# Designing a nanobody against a helix-turn-helix domain protein

The target is a helix-turn-helix domain protein, and the sequence used here may be just one domain of it. Its binding site combines a helical surface of hydrophobic and acidic side chains with loops, including stretches near both ends of the chain.

Target sequence: MAEKEYEGIGYRMNRFRCNKRMTRTDLSNVTGIPVDKIISYERGLELPTELEMLKISIVLEVHWDDIIFPGGRPQYV

Starting binder, a 113-residue nanobody (VHH): DVQLQASGGGSVQAGGSLRLSCVASQNTSSFYAMGWYRQVPGSQRERVALIMGSRTSYAGSVEGRFTISRDNAKNSIYLQMNNLKPEDSAVYYCRAQDGNSYWGQGTQVTVSS

Co-folded model of the target and the binder:
């Protein structure tokens, strides 16, 4: 297997960024993370460092745990 | 392949304590994040506690009562559960992320009033 699906993390980063109407360049400028890295993270090719994840979560106004693992609410609670 | 084995469940009276353990088949420092989920029949699994590096996050319903920790020397994470309530009764699962997501088998926690 030449490529692994980093299911959820890259997808959720992309979704949260788009919900904020930010381009990858916008996110890069605010976080200081190179745009090539942001592209790689969103495509699931590599993972953000712990510090990068924290910066991204703050800028996108989500908790870092919502990016790393999906939280579900029970359908019956 | 990654294997996660959760243990430490059991029955306890309300107000009691339990400590769950999750042992990984590889060094836990290789995981980007790990955590605990729980599930009652008929519901989705809900996130209970996560750890990424030294940072932790808790569901509001357990904050102040539960503590997640990691011991990389033992390839384990733990969930210390204090002041247990009947609503904490569930099957508890550990989960790990290294780019792929892995689940352990569950361990039952039952809290009687």
């Amino acid at each position: 297997m030449a490529e692994k699906e980093y299911e959820g993390i890259g997808y959720r980063m992309n979704r949260f960024r788009c919900n904020k109407r930010m381009t990858r360049t916008d996110l890069s400028n605010v976080t200081g993370i190179p745009v090539d890295k942001i592209i790689s993270y969103e495509r699931g090719l590599e993972l953000p460092t712990e510090l990068e994840m924290l910066k991204i979560s703050i800028v996108l106004e989500v908790h870092w745990d919502d990016i790393i693992f999906p939280g579900g609410r029970p359908q019956y609670v | 392949d990654v294997q996660l084995q959760a243990s430490g469940g059991g029955s306890v009276q309300a107000g009691g304590s339990l400590r769950l353990s999750c042992v990984a088949s590889q060094n836990t420092s290789s995981f980007y994040a790990m955590g605990w989920y729980r599930q009652v029949p008929g519901s989705q699994r809900e996130r209970v506690a996560l750890i990424m590096g030294s940072r932790t996050s808790y569901a509001g319903s357990v904050e102040g009562r539960f503590t997640i920790s990691r011991d990389n020397a033992k390839n384990s994470i733990y969930l210390q559960m204090n002041n247990l309530k009947p609503e904490d009764s569930a099957v508890y699962y550990c989960r790990a992320q290294d780019g792929n997501s892995y689940w352990g088998q569950g361990t039952q926690v039952t809290v009687s009033s």

Numbering is sequential along each chain and follows no antibody scheme. Structures and binding changes alike are computed predictions, not measurements.

In the starting model, binder Tyr32, Leu50 and Met52 lie against a hydrophobic surface that includes target Met53, Trp64, Ile68 and Phe69. Binder Arg47 pairs with target Asp65 and Asp66, and binder Arg55 with target Glu50. Every substitution is in the binder, and each mutant is compared with the parent sequence, meaning the best design so far.

## 1. p.Met52Phe

The CDR2 mutant p.Met52Phe outperforms the starting design in silico and becomes the parent sequence. Phenylalanine touches the same target residues as methionine: Glu50, Met53, Trp64 and Ile68. A rigid aromatic ring probably fills this mostly hydrophobic patch better than a flexible chain. Nearby, binder Ser54 gains a hydrogen bond to target Glu50, while binder Ala33 and Ser57 lose some packing.

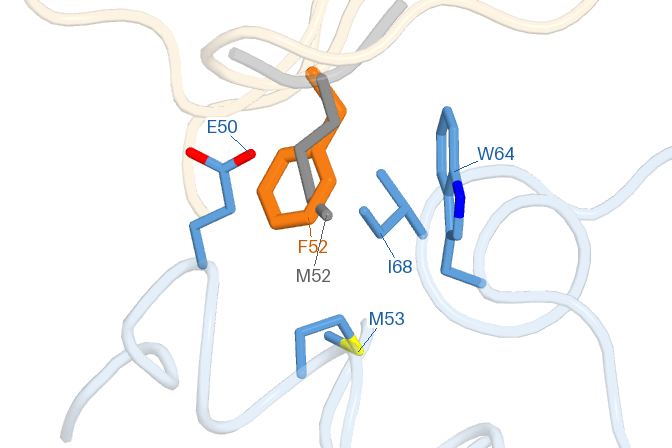
The p.Met52Phe substitution, with the old side chain in gray, the new one in orange, and target Glu50, Met53, Trp64 and Ile68 in blue. Dashes in these pictures mark polar contacts in a single prediction; the description keeps to bonds found in a majority of the models.

## 2. p.Gly99Arg

In CDR3, p.Gly99Arg leaves predicted binding about the same and is not kept. Glycine only grazes target Leu47, whereas arginine rests against target Leu45 and Leu47 and hydrogen bonds to the Leu45 backbone. Losses elsewhere, including hydrogen bonds from binder Ser54 and Gln97, may cancel that gain.

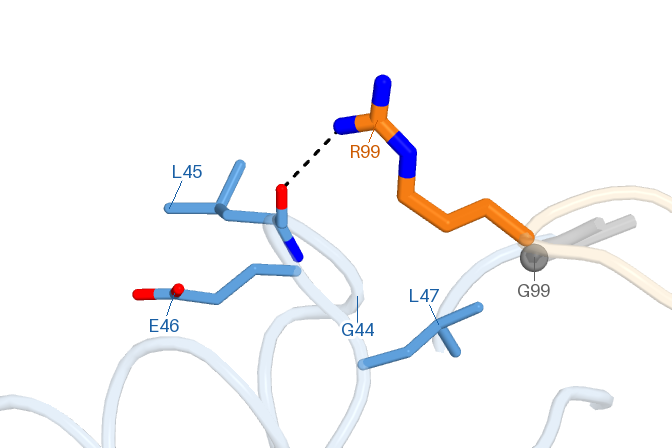
The p.Gly99Arg substitution beside target Gly44, Leu45, Glu46 and Leu47.

## 3. p.Arg55Met

With p.Arg55Met in CDR2, the nanobody is expected to be a much weaker binder, so Arg55 stays. Arginine lies against target Leu54. Methionine instead contacts target Glu50 and Trp64, and its backbone hydrogen bonds to Glu50. The pose shifts, and binder Tyr32 loses its hydrogen bond to target Pro48 and its packing with Pro48 and Met53. Arginine's positive charge near target Glu50 may help hold the binder in register.

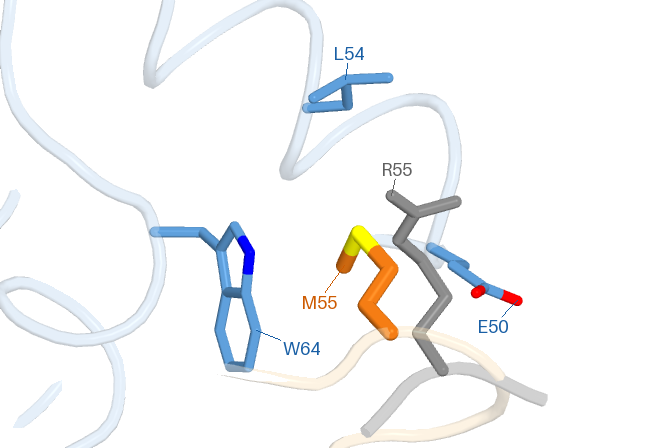
Target Glu50, Leu54 and Trp64 around p.Arg55Met.

## 4. p.Phe52Val

The p.Phe52Val mutant underperforms by a wide margin in silico and is discarded. Phenylalanine spans target Glu50, Met53, Trp64 and Ile68, but with valine the binder cannot be placed reliably, so its new contacts are unknown. Valine is plausibly too short to cover the patch.

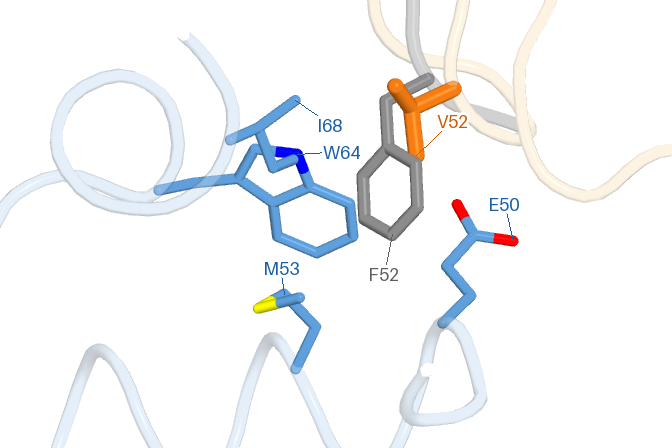
The p.Phe52Val substitution with target Glu50, Met53, Trp64 and Ile68.

## 5. p.Tyr58Arg

Predicted binding is essentially unchanged by p.Tyr58Arg in CDR2, and the parent sequence stands. Tyrosine has no consistent contact with the target, and arginine only brushes target Tyr76. The position seems too peripheral for either side chain to matter much.

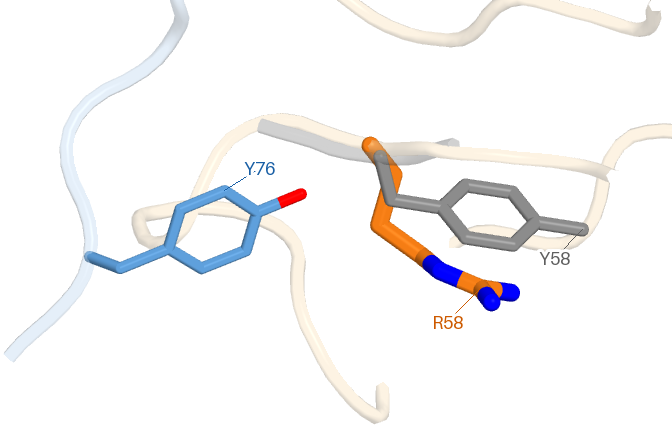
The p.Tyr58Arg substitution and target Tyr76.

## 6. p.Phe52Ile

A far weaker binder is expected from p.Phe52Ile, so Phe52 remains. As with valine, no dependable binding arrangement emerges. Isoleucine is hydrophobic and similar in size to the original methionine, which suggests that shape matters here. Both isoleucine and valine branch next to the backbone and may lack the reach toward target Met53 and Trp64 that methionine and phenylalanine have.

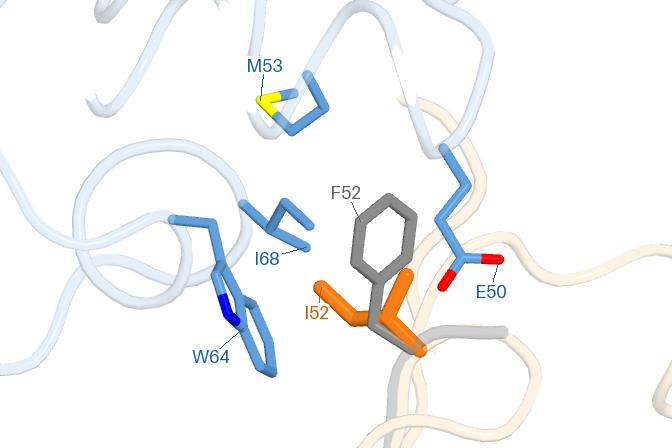
The p.Phe52Ile mutant laid onto the earlier design's pose, with target Glu50, Met53, Trp64 and Ile68.

## 7. p.Tyr32Phe

In CDR1, p.Tyr32Phe underperforms the parent sequence in silico and is dropped. The ring still sits among target Ile9, Leu47, Pro48, Met53 and Ile68, but without the hydroxyl it cannot hydrogen bond to the Pro48 backbone. That loss is the likely cost, and a new contact between binder Val2 and target Ala2 does not make up for it.

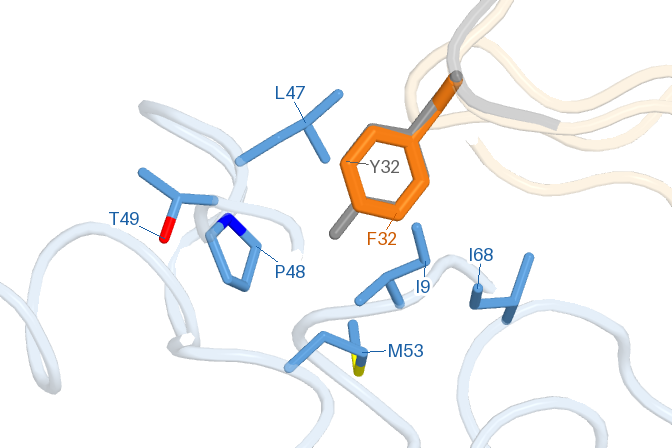
The p.Tyr32Phe substitution among target Ile9, Leu47, Pro48, Met53 and Ile68.

## 8. p.Ser101Asn

The CDR3 mutant p.Ser101Asn performs on a par with the parent sequence in silico and is not adopted. Serine touches target Glu5 and shares a main-chain hydrogen bond with it, while asparagine only skims target Glu7 and Phe69. The salt bridge from binder Arg95 to target Glu5 is among several other losses. The contacts do not explain why these cost so little.

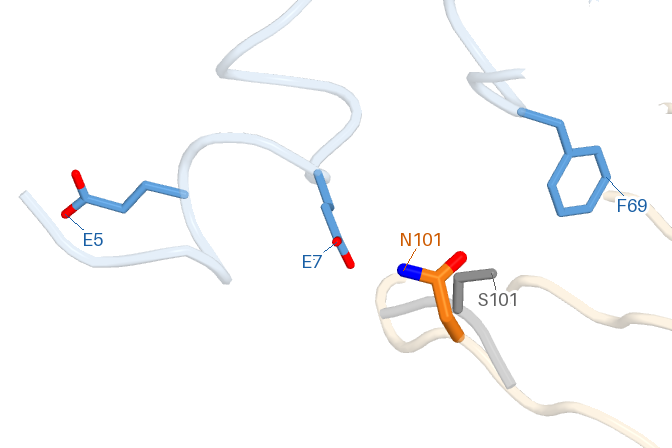
Target Glu5, Glu7 and Phe69 around p.Ser101Asn.

## 9. p.Arg95Ile

With p.Arg95Ile in CDR3, the nanobody is expected to be a much stronger binder, and this mutant becomes the parent sequence. Isoleucine gives up the salt bridge to target Glu5 but keeps the packing against target Phe69 and Pro70. A compact hydrophobic side chain probably suits those nonpolar rings better than arginine, whose charge is costly to shield from water. Binder Gly99 also gains a main-chain hydrogen bond with target Ile9, while binder Arg47 loses contact with target Gly71.

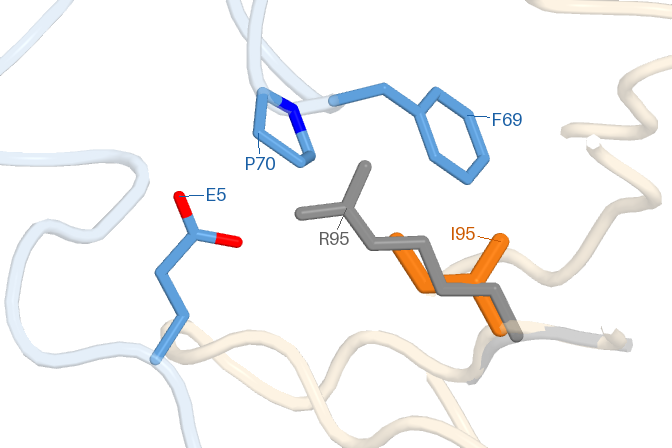
The p.Arg95Ile substitution with target Glu5, Phe69 and Pro70.

## 10. p.Ser54Asn

Against the new parent sequence, p.Ser54Asn in CDR2 makes no appreciable difference in silico and is set aside. Serine and asparagine both make only glancing contact with target Glu50, so exchanging one small polar group for another appears to alter little.

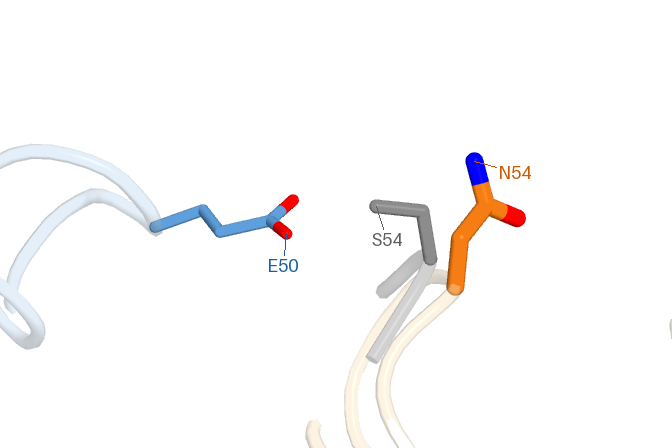
The p.Ser54Asn substitution near target Glu50.

## 11. p.Gly53Arg

The neighboring substitution p.Gly53Arg is also neutral for predicted binding, so Gly53 stays. Glycine hardly reaches target Glu50, whereas arginine lies against it. No salt bridge forms despite the opposite charges, which may be why the added contact brings no benefit.

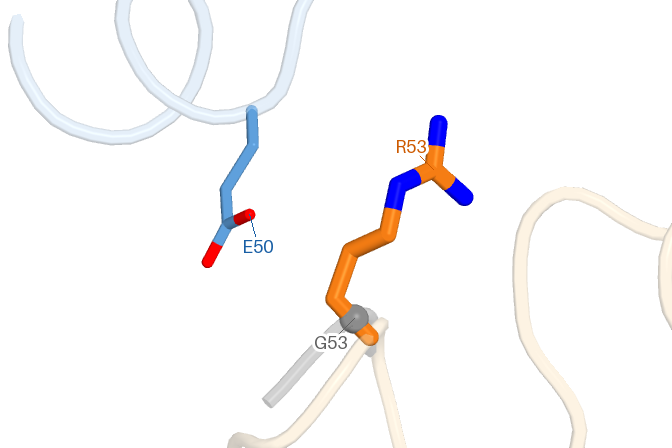
Target Glu50 beside p.Gly53Arg.

## 12. p.Ser54Lys

The p.Ser54Lys mutant is expected to bind about as well as the parent sequence and is not carried forward. Lysine could in principle pair with target Glu50, but like serine and asparagine it stays at the fringe of that residue. Placing a positive charge nearby seems insufficient.

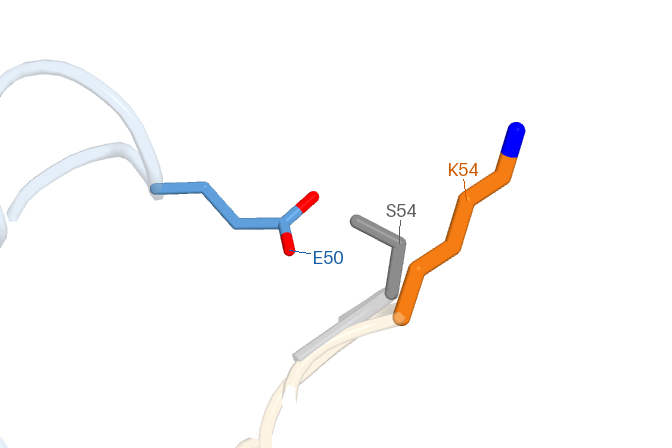
The p.Ser54Lys substitution near target Glu50.

## 13. p.Asn100Asp

In CDR3, p.Asn100Asp roughly matches the parent sequence in silico and does not replace it. Aspartate keeps asparagine's packing against target Lys4 and adds a salt bridge to it. Ion pairs open to water often yield little net energy, which may be the case on this loop.

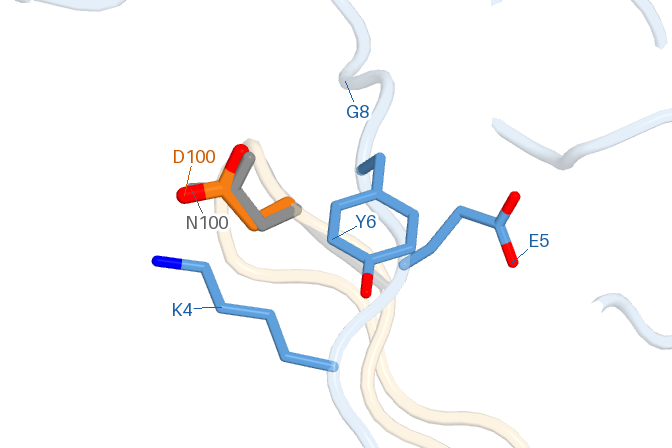
The p.Asn100Asp substitution with target Lys4, Glu5, Tyr6 and Gly8.

## 14. p.Asn100Gly

Removing the same side chain with p.Asn100Gly leaves computed binding about level, and Asn100 is retained. Contact with target Lys4 gives way to a faint touch on target Gly8, and binder Gln97 loses its hydrogen bond to the backbone of target Ile68. Together with the aspartate mutant, this suggests that the side chain here contributes little.

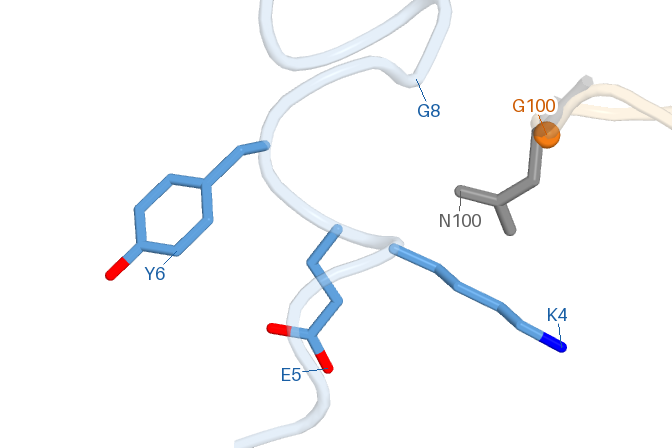
Target Lys4, Glu5, Tyr6 and Gly8 around p.Asn100Gly.

## 15. p.Gly99Ser

No real change in binding is predicted for p.Gly99Ser, so the parent sequence holds. Serine loses glycine's main-chain hydrogen bond with target Ile9 and only grazes target Gly44 and Leu47. That bond appeared with p.Arg95Ile, but it seems dispensable and is therefore unlikely to be the main source of that gain.

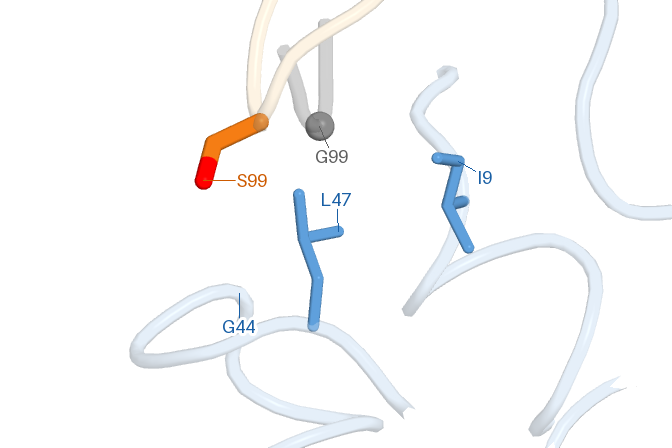
The p.Gly99Ser substitution with target Ile9, Gly44 and Leu47.

## 16. p.Tyr32His

Back in CDR1, p.Tyr32His markedly underperforms in silico and is rejected. Histidine preserves the hydrogen bond to the backbone of target Pro48 and the contacts with target Ile9, Leu47 and Ile68, but loses target Met53. Its smaller, more polar ring probably suits this hydrophobic pocket poorly. New contacts from binder framework residues Tyr37 and Gln44 do not compensate.

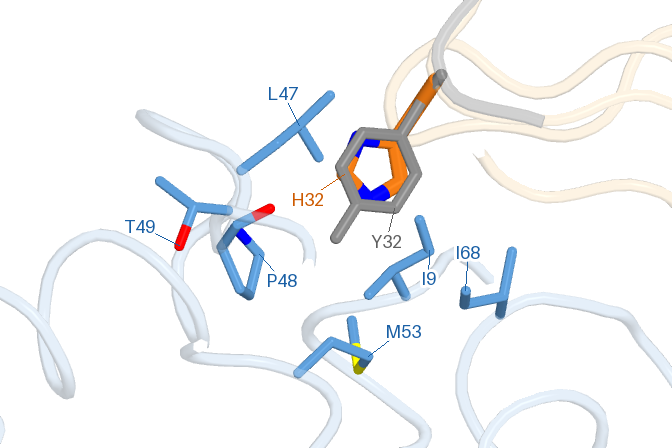
The p.Tyr32His substitution among target Ile9, Leu47, Pro48, Met53 and Ile68.

## 17. p.Tyr32Leu

The p.Tyr32Leu mutant is expected to be a far weaker binder, and Tyr32 stays. Leucine keeps only the contact with target Ile68, losing target Ile9, Leu47 and Met53 along with the Pro48 hydrogen bond, although binder Phe52 picks up target Leu54. Taken together, the substitutions here suggest that the pocket needs both a large aromatic ring and a hydrogen bond donor.

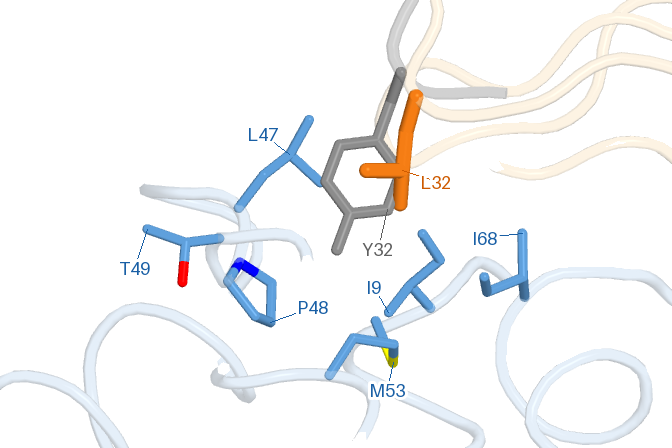
Target Ile9, Leu47, Pro48, Met53 and Ile68 around p.Tyr32Leu.

## 18. p.Tyr102Trp

At the end of CDR3, p.Tyr102Trp performs much like the parent sequence in silico and is not kept. The larger ring maintains contact with target Lys4 and also reaches target Ala2, while binder Arg47 gains packing with target Asp65. Chain ends are often mobile, so extra contact at the target's N-terminus may be worth little.

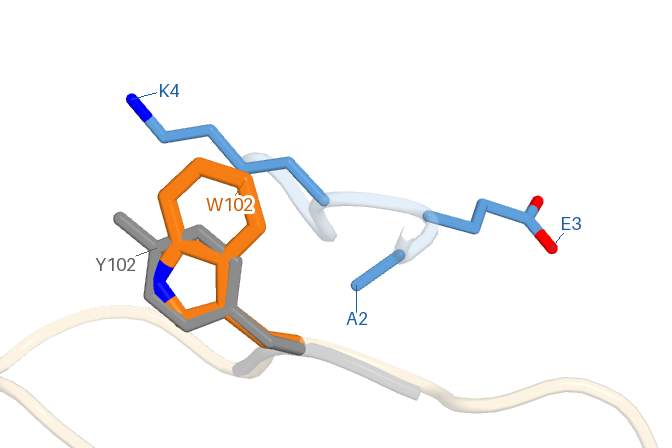
The p.Tyr102Trp substitution beside target Ala2, Glu3 and Lys4.

## The resulting design

The best design carries p.Met52Phe and p.Arg95Ile. It far outperforms the starting nanobody in silico, and its interface is predicted with confidence.

Final sequence: DVQLQASGGGSVQAGGSLRLSCVASQNTSSFYAMGWYRQVPGSQRERVALIFGSRTSYAGSVEGRFTISRDNAKNSIYLQMNNLKPEDSAVYYCIAQDGNSYWGQGTQVTVSS

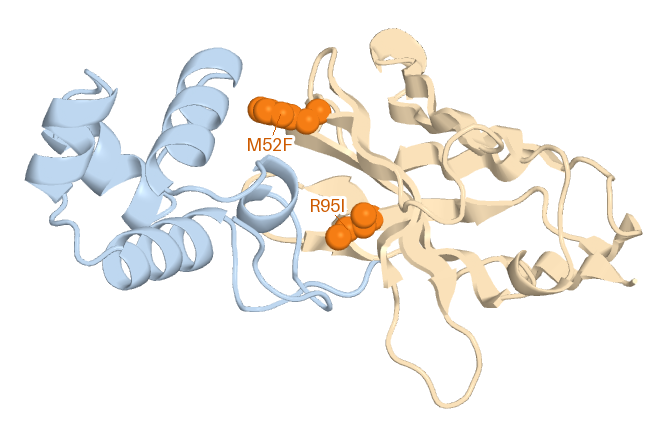
The whole final complex, with the target in pale blue, the binder in pale orange, and the side chains that differ from the start as orange spheres.

## What this target wants from a binder

The predictions favor well-fitted side chains on the target's hydrophobic surface. At binder position 32 they favor tyrosine, whose ring meets target Ile9, Leu47, Met53 and Ile68 while its hydroxyl bonds to the Pro48 backbone. At position 52 they favor phenylalanine against target Met53, Trp64 and Ile68. At position 95, isoleucine is preferred to arginine beside target Phe69 and Pro70, even at the cost of a salt bridge.

Polar contacts surround this core. Binder Arg55, which pairs with target Glu50 in the final model, is strongly favored over methionine. Binder Arg47 pairs with target Asp65 and Asp66, and binder Tyr37, Ser57 and Trp103 supply hydrogen bonds, although no mutant tests these positions.

The predictions disfavor valine or isoleucine at binder position 52, methionine at 55, and phenylalanine or especially histidine or leucine at 32. The substitutions tried at binder positions 53, 54, 58 and 99 to 102 are tolerated but bring no predicted gain, even when they add contacts.